Q: The target is an anti-sigma factor antagonist from Streptosporangiaceae: MTVLAPAPSGGADVLTVATVHLTGEIDVFTSHALRRRLMRALPAGAGLLIVDLSAVSFCDASGLAVLVGIQRRARPRGVALTLKAPRPLMTTLLRVTGLDRVLTVVP

The starting binder is a nanobody: EVQLVESGGGLVQPGGSLRLSCAASGFTVGDYDMYWVRQAPGKGLEWVSEINGYDGKTKYPQSVRGRFTISRDNAKNTLYLQMNSLRPEDTAVYYCAKDGESYTYGGIEYEILVRGQGTLVTVSS

Backbone model:
Amino acid sequence: MTVLAPAPSGGADVLTVATVHLTGEIDVFTSHALRRRLMRALPAGAGLLIVDLSAVSFCDASGLAVLVGIQRRARPRGVALTLKAPRPLMTTLLRVTGLDRVLTVVP
Amino acid sequence: EVQLVESGGGLVQPGGSLRLSCAASGFTVGDYDMYWVRQAPGKGLEWVSEINGYDGKTKYPQSVRGRFTISRDNAKNTLYLQMNSLRPEDTAVYYCAKDGESYTYGGIEYEILVRGQGTLVTVSS
Repeated sequence: MTVLAPAPSGGADVLTVATVHLTGEIDVFTSHALRRRLMRALPAGAGLLIVDLSAVSFCDASGLAVLVGIQRRARPRGVALTLKAPRPLMTTLLRVTGLDRVLTVVP
Repeated sequence: EVQLVESGGGLVQPGGSLRLSCAASGFTVGDYDMYWVRQAPGKGLEWVSEINGYDGKTKYPQSVRGRFTISRDNAKNTLYLQMNSLRPEDTAVYYCAKDGESYTYGGIEYEILVRGQGTLVTVSS
């Protein structure tokens, strides 16, 4: 039996929080796999998707595009995307692109 | 049975303050990470505060930092959110949430939080 609900749907009394701990580099070679992983992690109903960036050393435009695309997919489900603990380089990238005003970022 | 009951919401003018309360039963609030989340009309959930169950450290996103303060009173088993300098964009249903059961599947860490029914905060002239 395939486990069909790795992210249980949010009920009236629960919130599902999915956390994906990313490591290394997010670039054109890794972002397609990242997109699939984050799509799989999205809670089916109301909840949170946390992307832990503390171990991410590099992110380019393809990586940012994945995060924005995931947010678009999360919104109709009532799921909030939150970026956690970006390193200074990633924080600067989010600021200069203006995405720090579009994506929720927490330390 | 774990229960969370939020209260203290209401109508307030911009610049005003409210204190939300979350009465907990079935567990001790000081033993768990606790959260406030909110959902504005027609929008997804937004995390707005966290208090670590072990060391009591707090975290906030930029949208509320400096204006909101999470706290707890372990003797009353109650979580609080002090909201100051309120803005119209703070209008939302506010839920408190308890850290819950965790598991890992497919390299993804899942946590099922228990929440209450929420309390509505409306910031409007």

How does it sit on the target?

A: All structures and changes in binding here come from computation, not measurement. Numbering runs sequentially along each chain, without an antibody scheme. The binder's CDR3 loop lies alongside a target strand: E109, E111, L113 and the adjoining framework residue R115 make backbone hydrogen bonds with target T19, V17, L15 and D13, respectively. Binder I108 rests against target V20 and A41, while framework L45 meets target A46 and G47, and framework W47 meets target V106.

Q: Is E109->I in the binder predicted to harm or help the complex?

A: Neither; it is roughly neutral. Isoleucine keeps the backbone bond to target T19 but gives up glutamate's hydrogen bond to target H21. Binder Y103 gains contact with target P6, which may compensate. The starting sequence remains the working design.

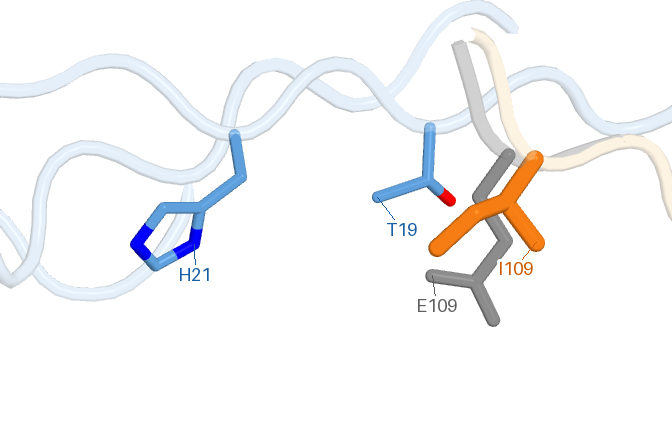
E109->I is shown with the old side chain in gray, the new in orange, and target T19 and H21 in blue. Here and below, any dashes link polar atoms that lie close in one sampled model; the description keeps to bonds found in a majority of the models.

Q: In which direction does E111->T push predicted binding?

A: Upward, so this mutant becomes the working design. Both residues make the same backbone bond to target V17, so the contacts don't explain the gain. Threonine branches at its beta carbon and favors extended backbones, which may steady the strand pairing.

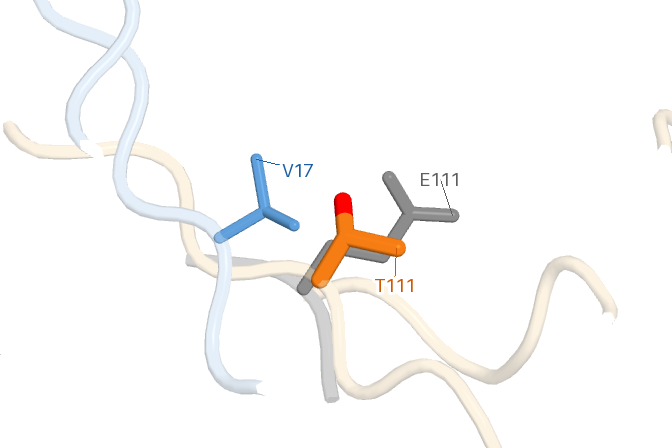
E111->T is shown beside target V17.

Q: Would a mutant with T111->M and I112->T be preferred over the working design?

A: No, the working design is predicted to bind better. Methionine keeps the backbone bond to target V17 and adds packing there, but position 112 trades target L4, A5, V14 and T16 for P8 alone. Lost hydrophobic contact is a plausible cause, though the two substitutions cannot be judged separately.

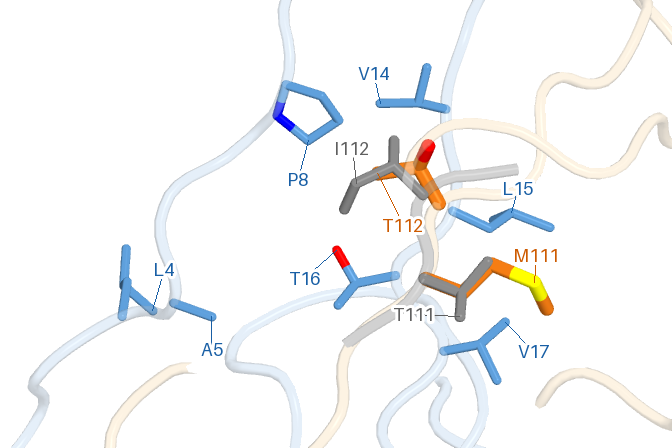
T111->M and I112->T appear among target residues including P8, V14, T16 and V17.

Q: Is the mutant combining I108->V and I112->K expected to be a stronger binder or a weaker one?

A: Neither; it is predicted to bind equivalently, and both isoleucines stay. Valine still touches target A18 and A41, exchanging R40 for V20. Lysine retains only target V14 from isoleucine's four partners, perhaps through its hydrocarbon stem.

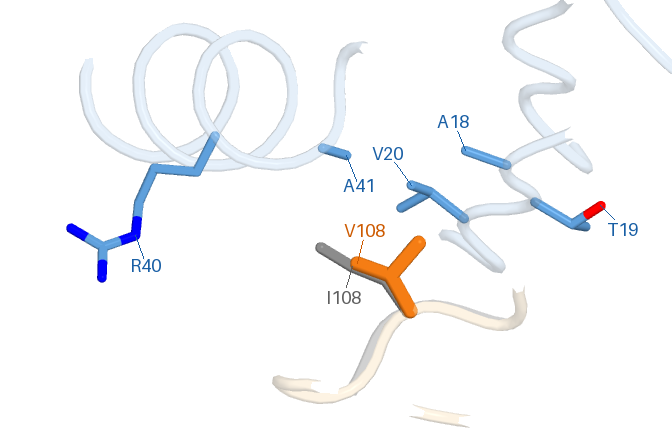
I108->V is shown near target A18, V20, R40 and A41.

Q: Does G107->D together with V114->R outperform the working design?

A: It does in the predictions, and both are carried forward. Glycine only grazes R37 on a target helix, whereas aspartate lies against it and forms a salt bridge. Position 114 brushes target D13 and V14 either way and loses a faint contact with A12. Charge pairing is an appealing explanation, but neither substitution is tested alone.

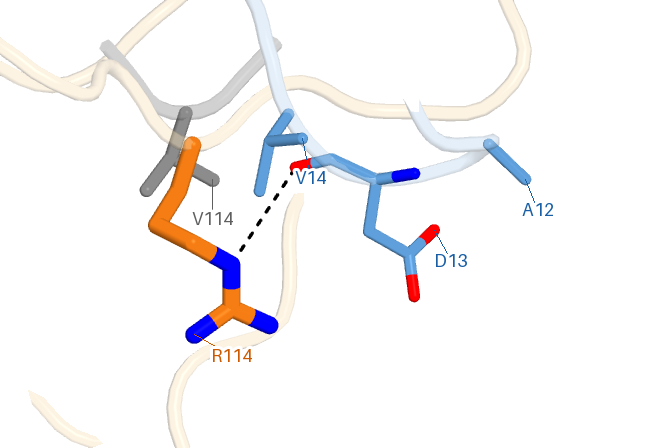
V114->R appears with target A12, D13 and V14.

Q: Does T104->Y make the nanobody a weaker binder?

A: It is predicted to be stronger, in fact, and the tyrosine joins the working design. Threonine has no lasting target contact, and tyrosine only just reaches target H21. So light a touch hardly explains the gain; the ring might help shape the loop.

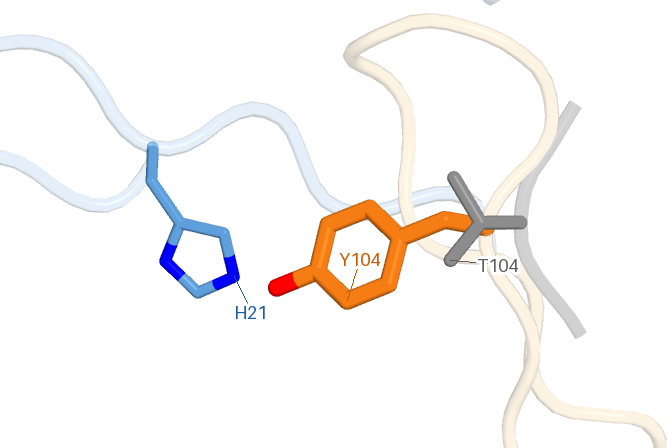
Binder T104->Y is shown near target H21.

Q: Is the reversal T111->E harmful or helpful here?

A: Harmful, by prediction, so T111 stays. The backbone bond to target V17 persists, and binder Y103 and I112 even gain contact with target P8. The contacts don't account for the loss, but threonine now beats glutamate in two backgrounds, consistent with its preference for strands.

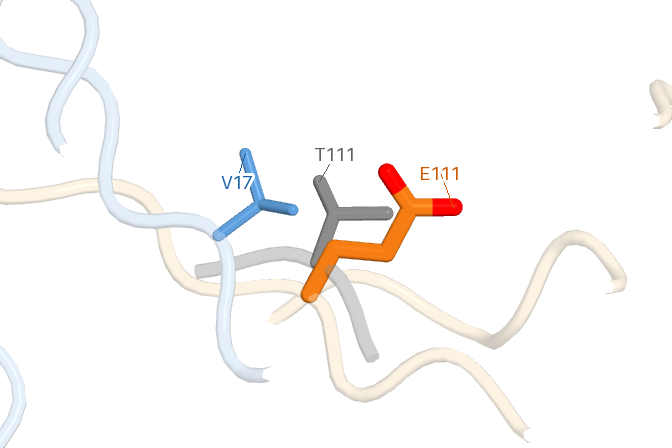
T111->E is shown beside target V17.

Q: Which way does Y105->F move binding?

A: Predicted binding stays put, and Y105 is retained. Phenylalanine keeps tyrosine's contact with target A5 and adds P6, suggesting that the hydroxyl contributes little beside this target loop.

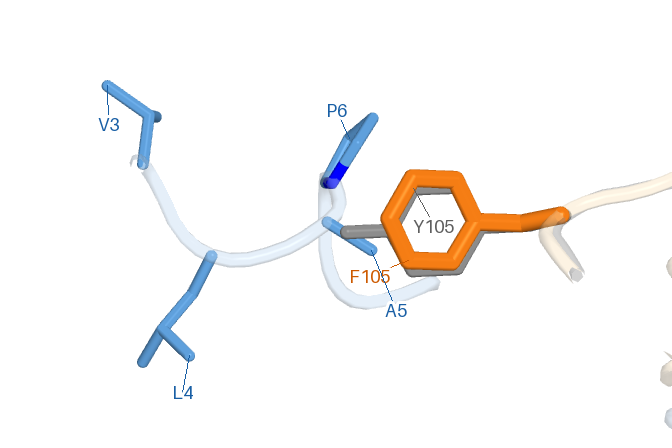
Y105->F appears alongside target V3, L4, A5 and P6.

Q: Would Y105->E be preferred for engaging the target?

A: No; neither it nor the working design is predicted to bind better, so Y105 stays. Glutamate loses the contact with target A5 and finds no steady replacement. The ring's packing there therefore seems dispensable.

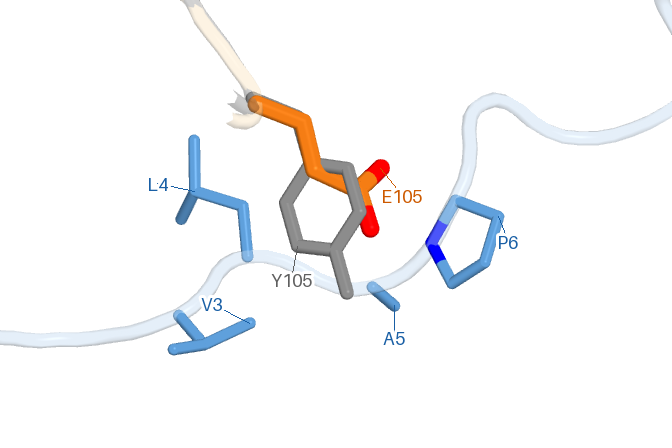
Y105->E appears alongside target V3, L4, A5 and P6.

Q: Which better describes the E109->T mutant, stronger or weaker?

A: Weaker, as modelled, so E109 is kept. The backbone bond to target T19 survives, but the bond to target H21 goes. Target R40 also loses its salt bridge with binder D107 and its packing with binder I108. Isoleucine gives up the H21 bond without penalty in the starting design, so these other losses, or the changed background, may matter more.

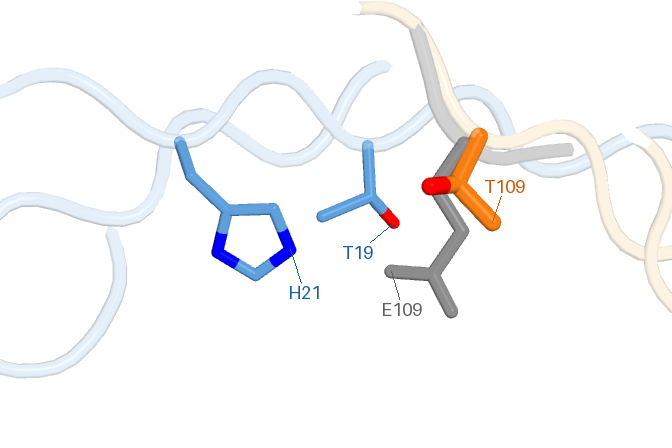
E109->T is shown with target T19 and H21.

Q: Is it fair to say that Y103->L outperforms the working design?

A: No, it is predicted to underperform by a wide margin and is dropped. Tyrosine only skims target P6, and leucine makes no steady contact. Elsewhere, binder D107 loses packing against target R37, and binder I108 against target V20. The tyrosine may therefore act indirectly, by supporting the shape of CDR3.

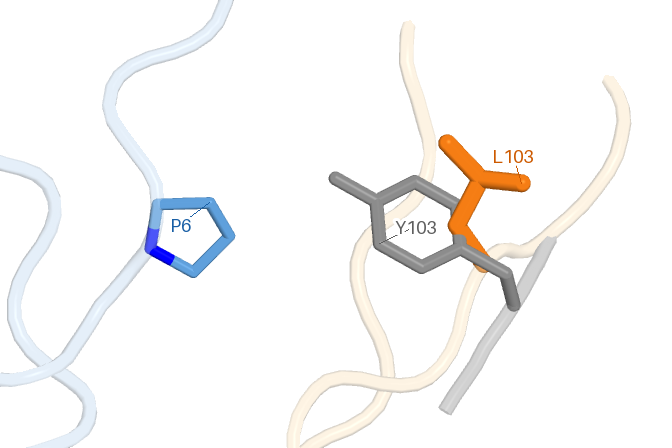
Y103->L is shown near target P6.

Q: Does Y103->G weaken binding?

A: Yes, predicted binding is weaker, and Y103 stays. The faint touch on target P6 disappears, which seems too little to explain the result. Replacing a ring with flexible glycine could loosen the loop, though the contacts leave that open.

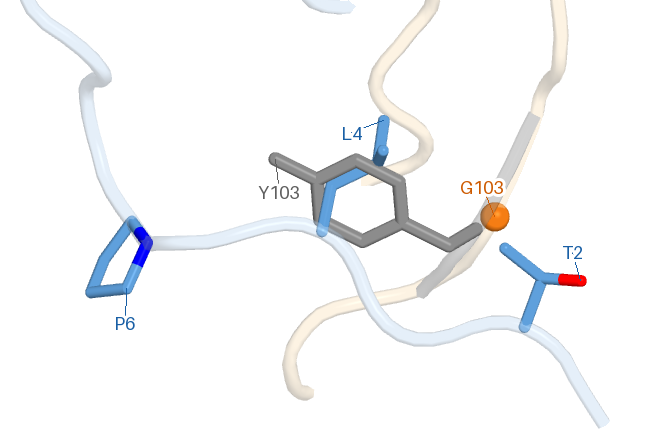
Y103->G appears with target T2, L4 and P6.

Q: Does I108->Q harm or help the complex?

A: It is predicted to do great harm, so I108 remains. Isoleucine nestles between V20 on the target strand and R40 and A41 on the target helix; glutamine keeps only A41. A polar amide probably suits this largely nonpolar patch poorly.

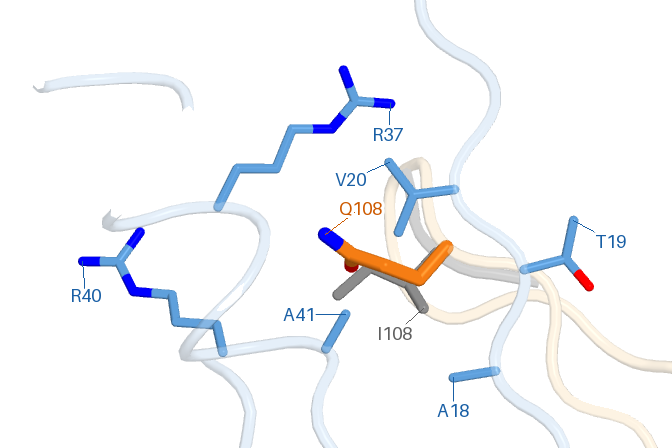
I108->Q is shown among target residues including V20, R37, R40 and A41.

Q: In which direction does K59->L, in CDR2, push binding?

A: Nowhere, according to the prediction, and K59 stays. Leucine removes a positive charge near target K84 and touches target V106, while binder P61 gains contact with target T104. These changes look favorable, so the contacts don't explain the tie; perhaps water already screens the two lysines.

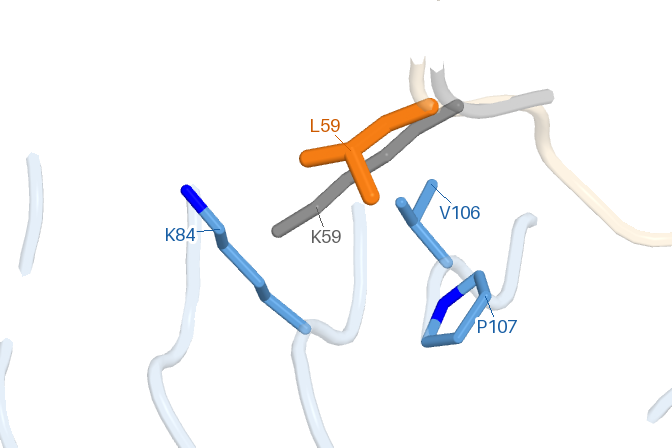
K59->L appears beside target K84, V106 and P107.

Q: Would the I108->Y mutant be preferred over the working design?

A: No, the working design is expected to bind better and is kept. Tyrosine retains target V20 and A41 but swaps R40 for R37, hydrogen bonding to that residue's backbone. Binder D107 meanwhile loses its packing against target R37 and its salt bridge to R40. The bulky ring may gain its contacts at its neighbor's expense.

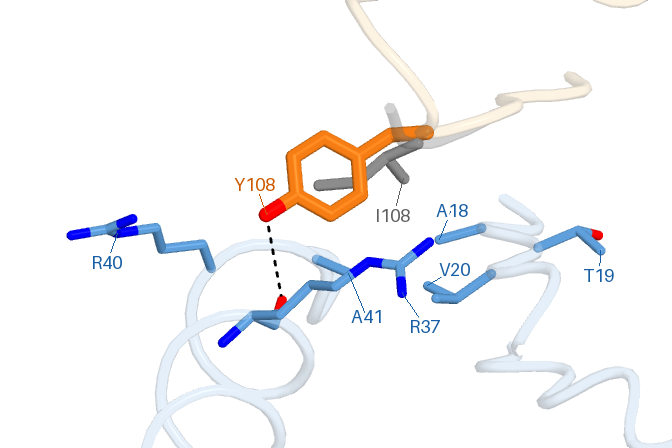
I108->Y is shown among target residues including V20, R37, R40 and A41.

Q: Does Y103->S give a stronger binder or a weaker one?

A: A weaker one in the predictions, so it is set aside. Serine loses the light contact with target P6, and target R40 loses both the salt bridge from binder D107 and the packing from binder I108. Leucine, glycine and serine all fall short, which fits a structural role for the tyrosine.

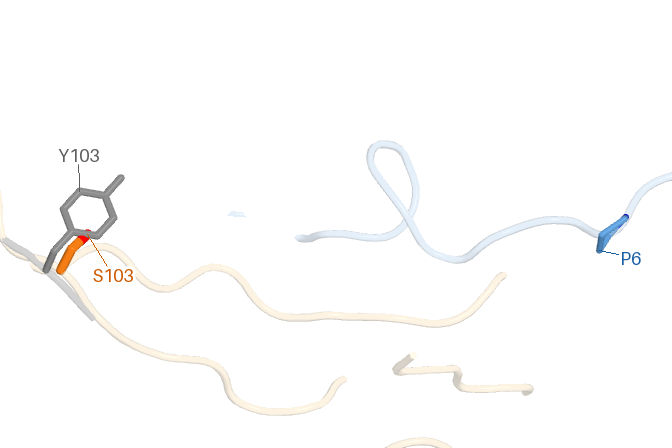
Y103->S is shown near target P6.

Q: Which design comes out best overall?

A: It is the one carrying T104->Y, G107->D, E111->T and V114->R: EVQLVESGGGLVQPGGSLRLSCAASGFTVGDYDMYWVRQAPGKGLEWVSEINGYDGKTKYPQSVRGRFTISRDNAKNTLYLQMNSLRPEDTAVYYCAKDGESYYYGDIEYTILRRGQGTLVTVSS

It is predicted to bind far better than the starting design, with moderate confidence in the modelled interface. There, binder D107 forms salt bridges with target R37 and R40, and binder R114 hydrogen bonds to the backbone of target D13.

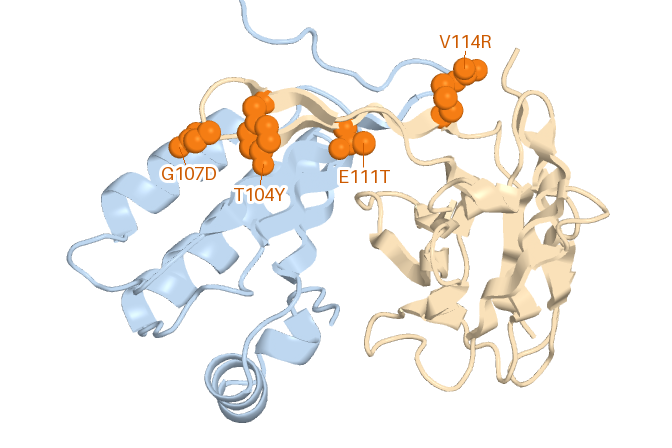
The whole final complex has the target in pale blue, the binder in pale orange, and side chains that differ from the start as orange spheres.

Q: What does this target want from a binder?

A: The predictions favor an extended segment whose backbone, at binder positions 109, 111, 113 and 115, pairs with the target from T19 back to D13. Threonine is preferred to glutamate at 111, while neither replacement improves on glutamate at 109. Binder Y110, I112 and L113 add hydrophobic contact along the strand, and framework L45 and W47 extend the interface.

At the target helix, the predictions favor a compact hydrophobic residue at binder 108. They also favor aspartate at 107, facing the target arginines, although that gain comes jointly with arginine at 114. Tyrosines are preferred at binder 103 and 104 despite little direct contact, whereas 59 and 105 tolerate the substitutions tried. The predictions argue against glutamine or tyrosine at 108, threonine at 109, methionine at 111 combined with threonine at 112, and removing the ring at 103.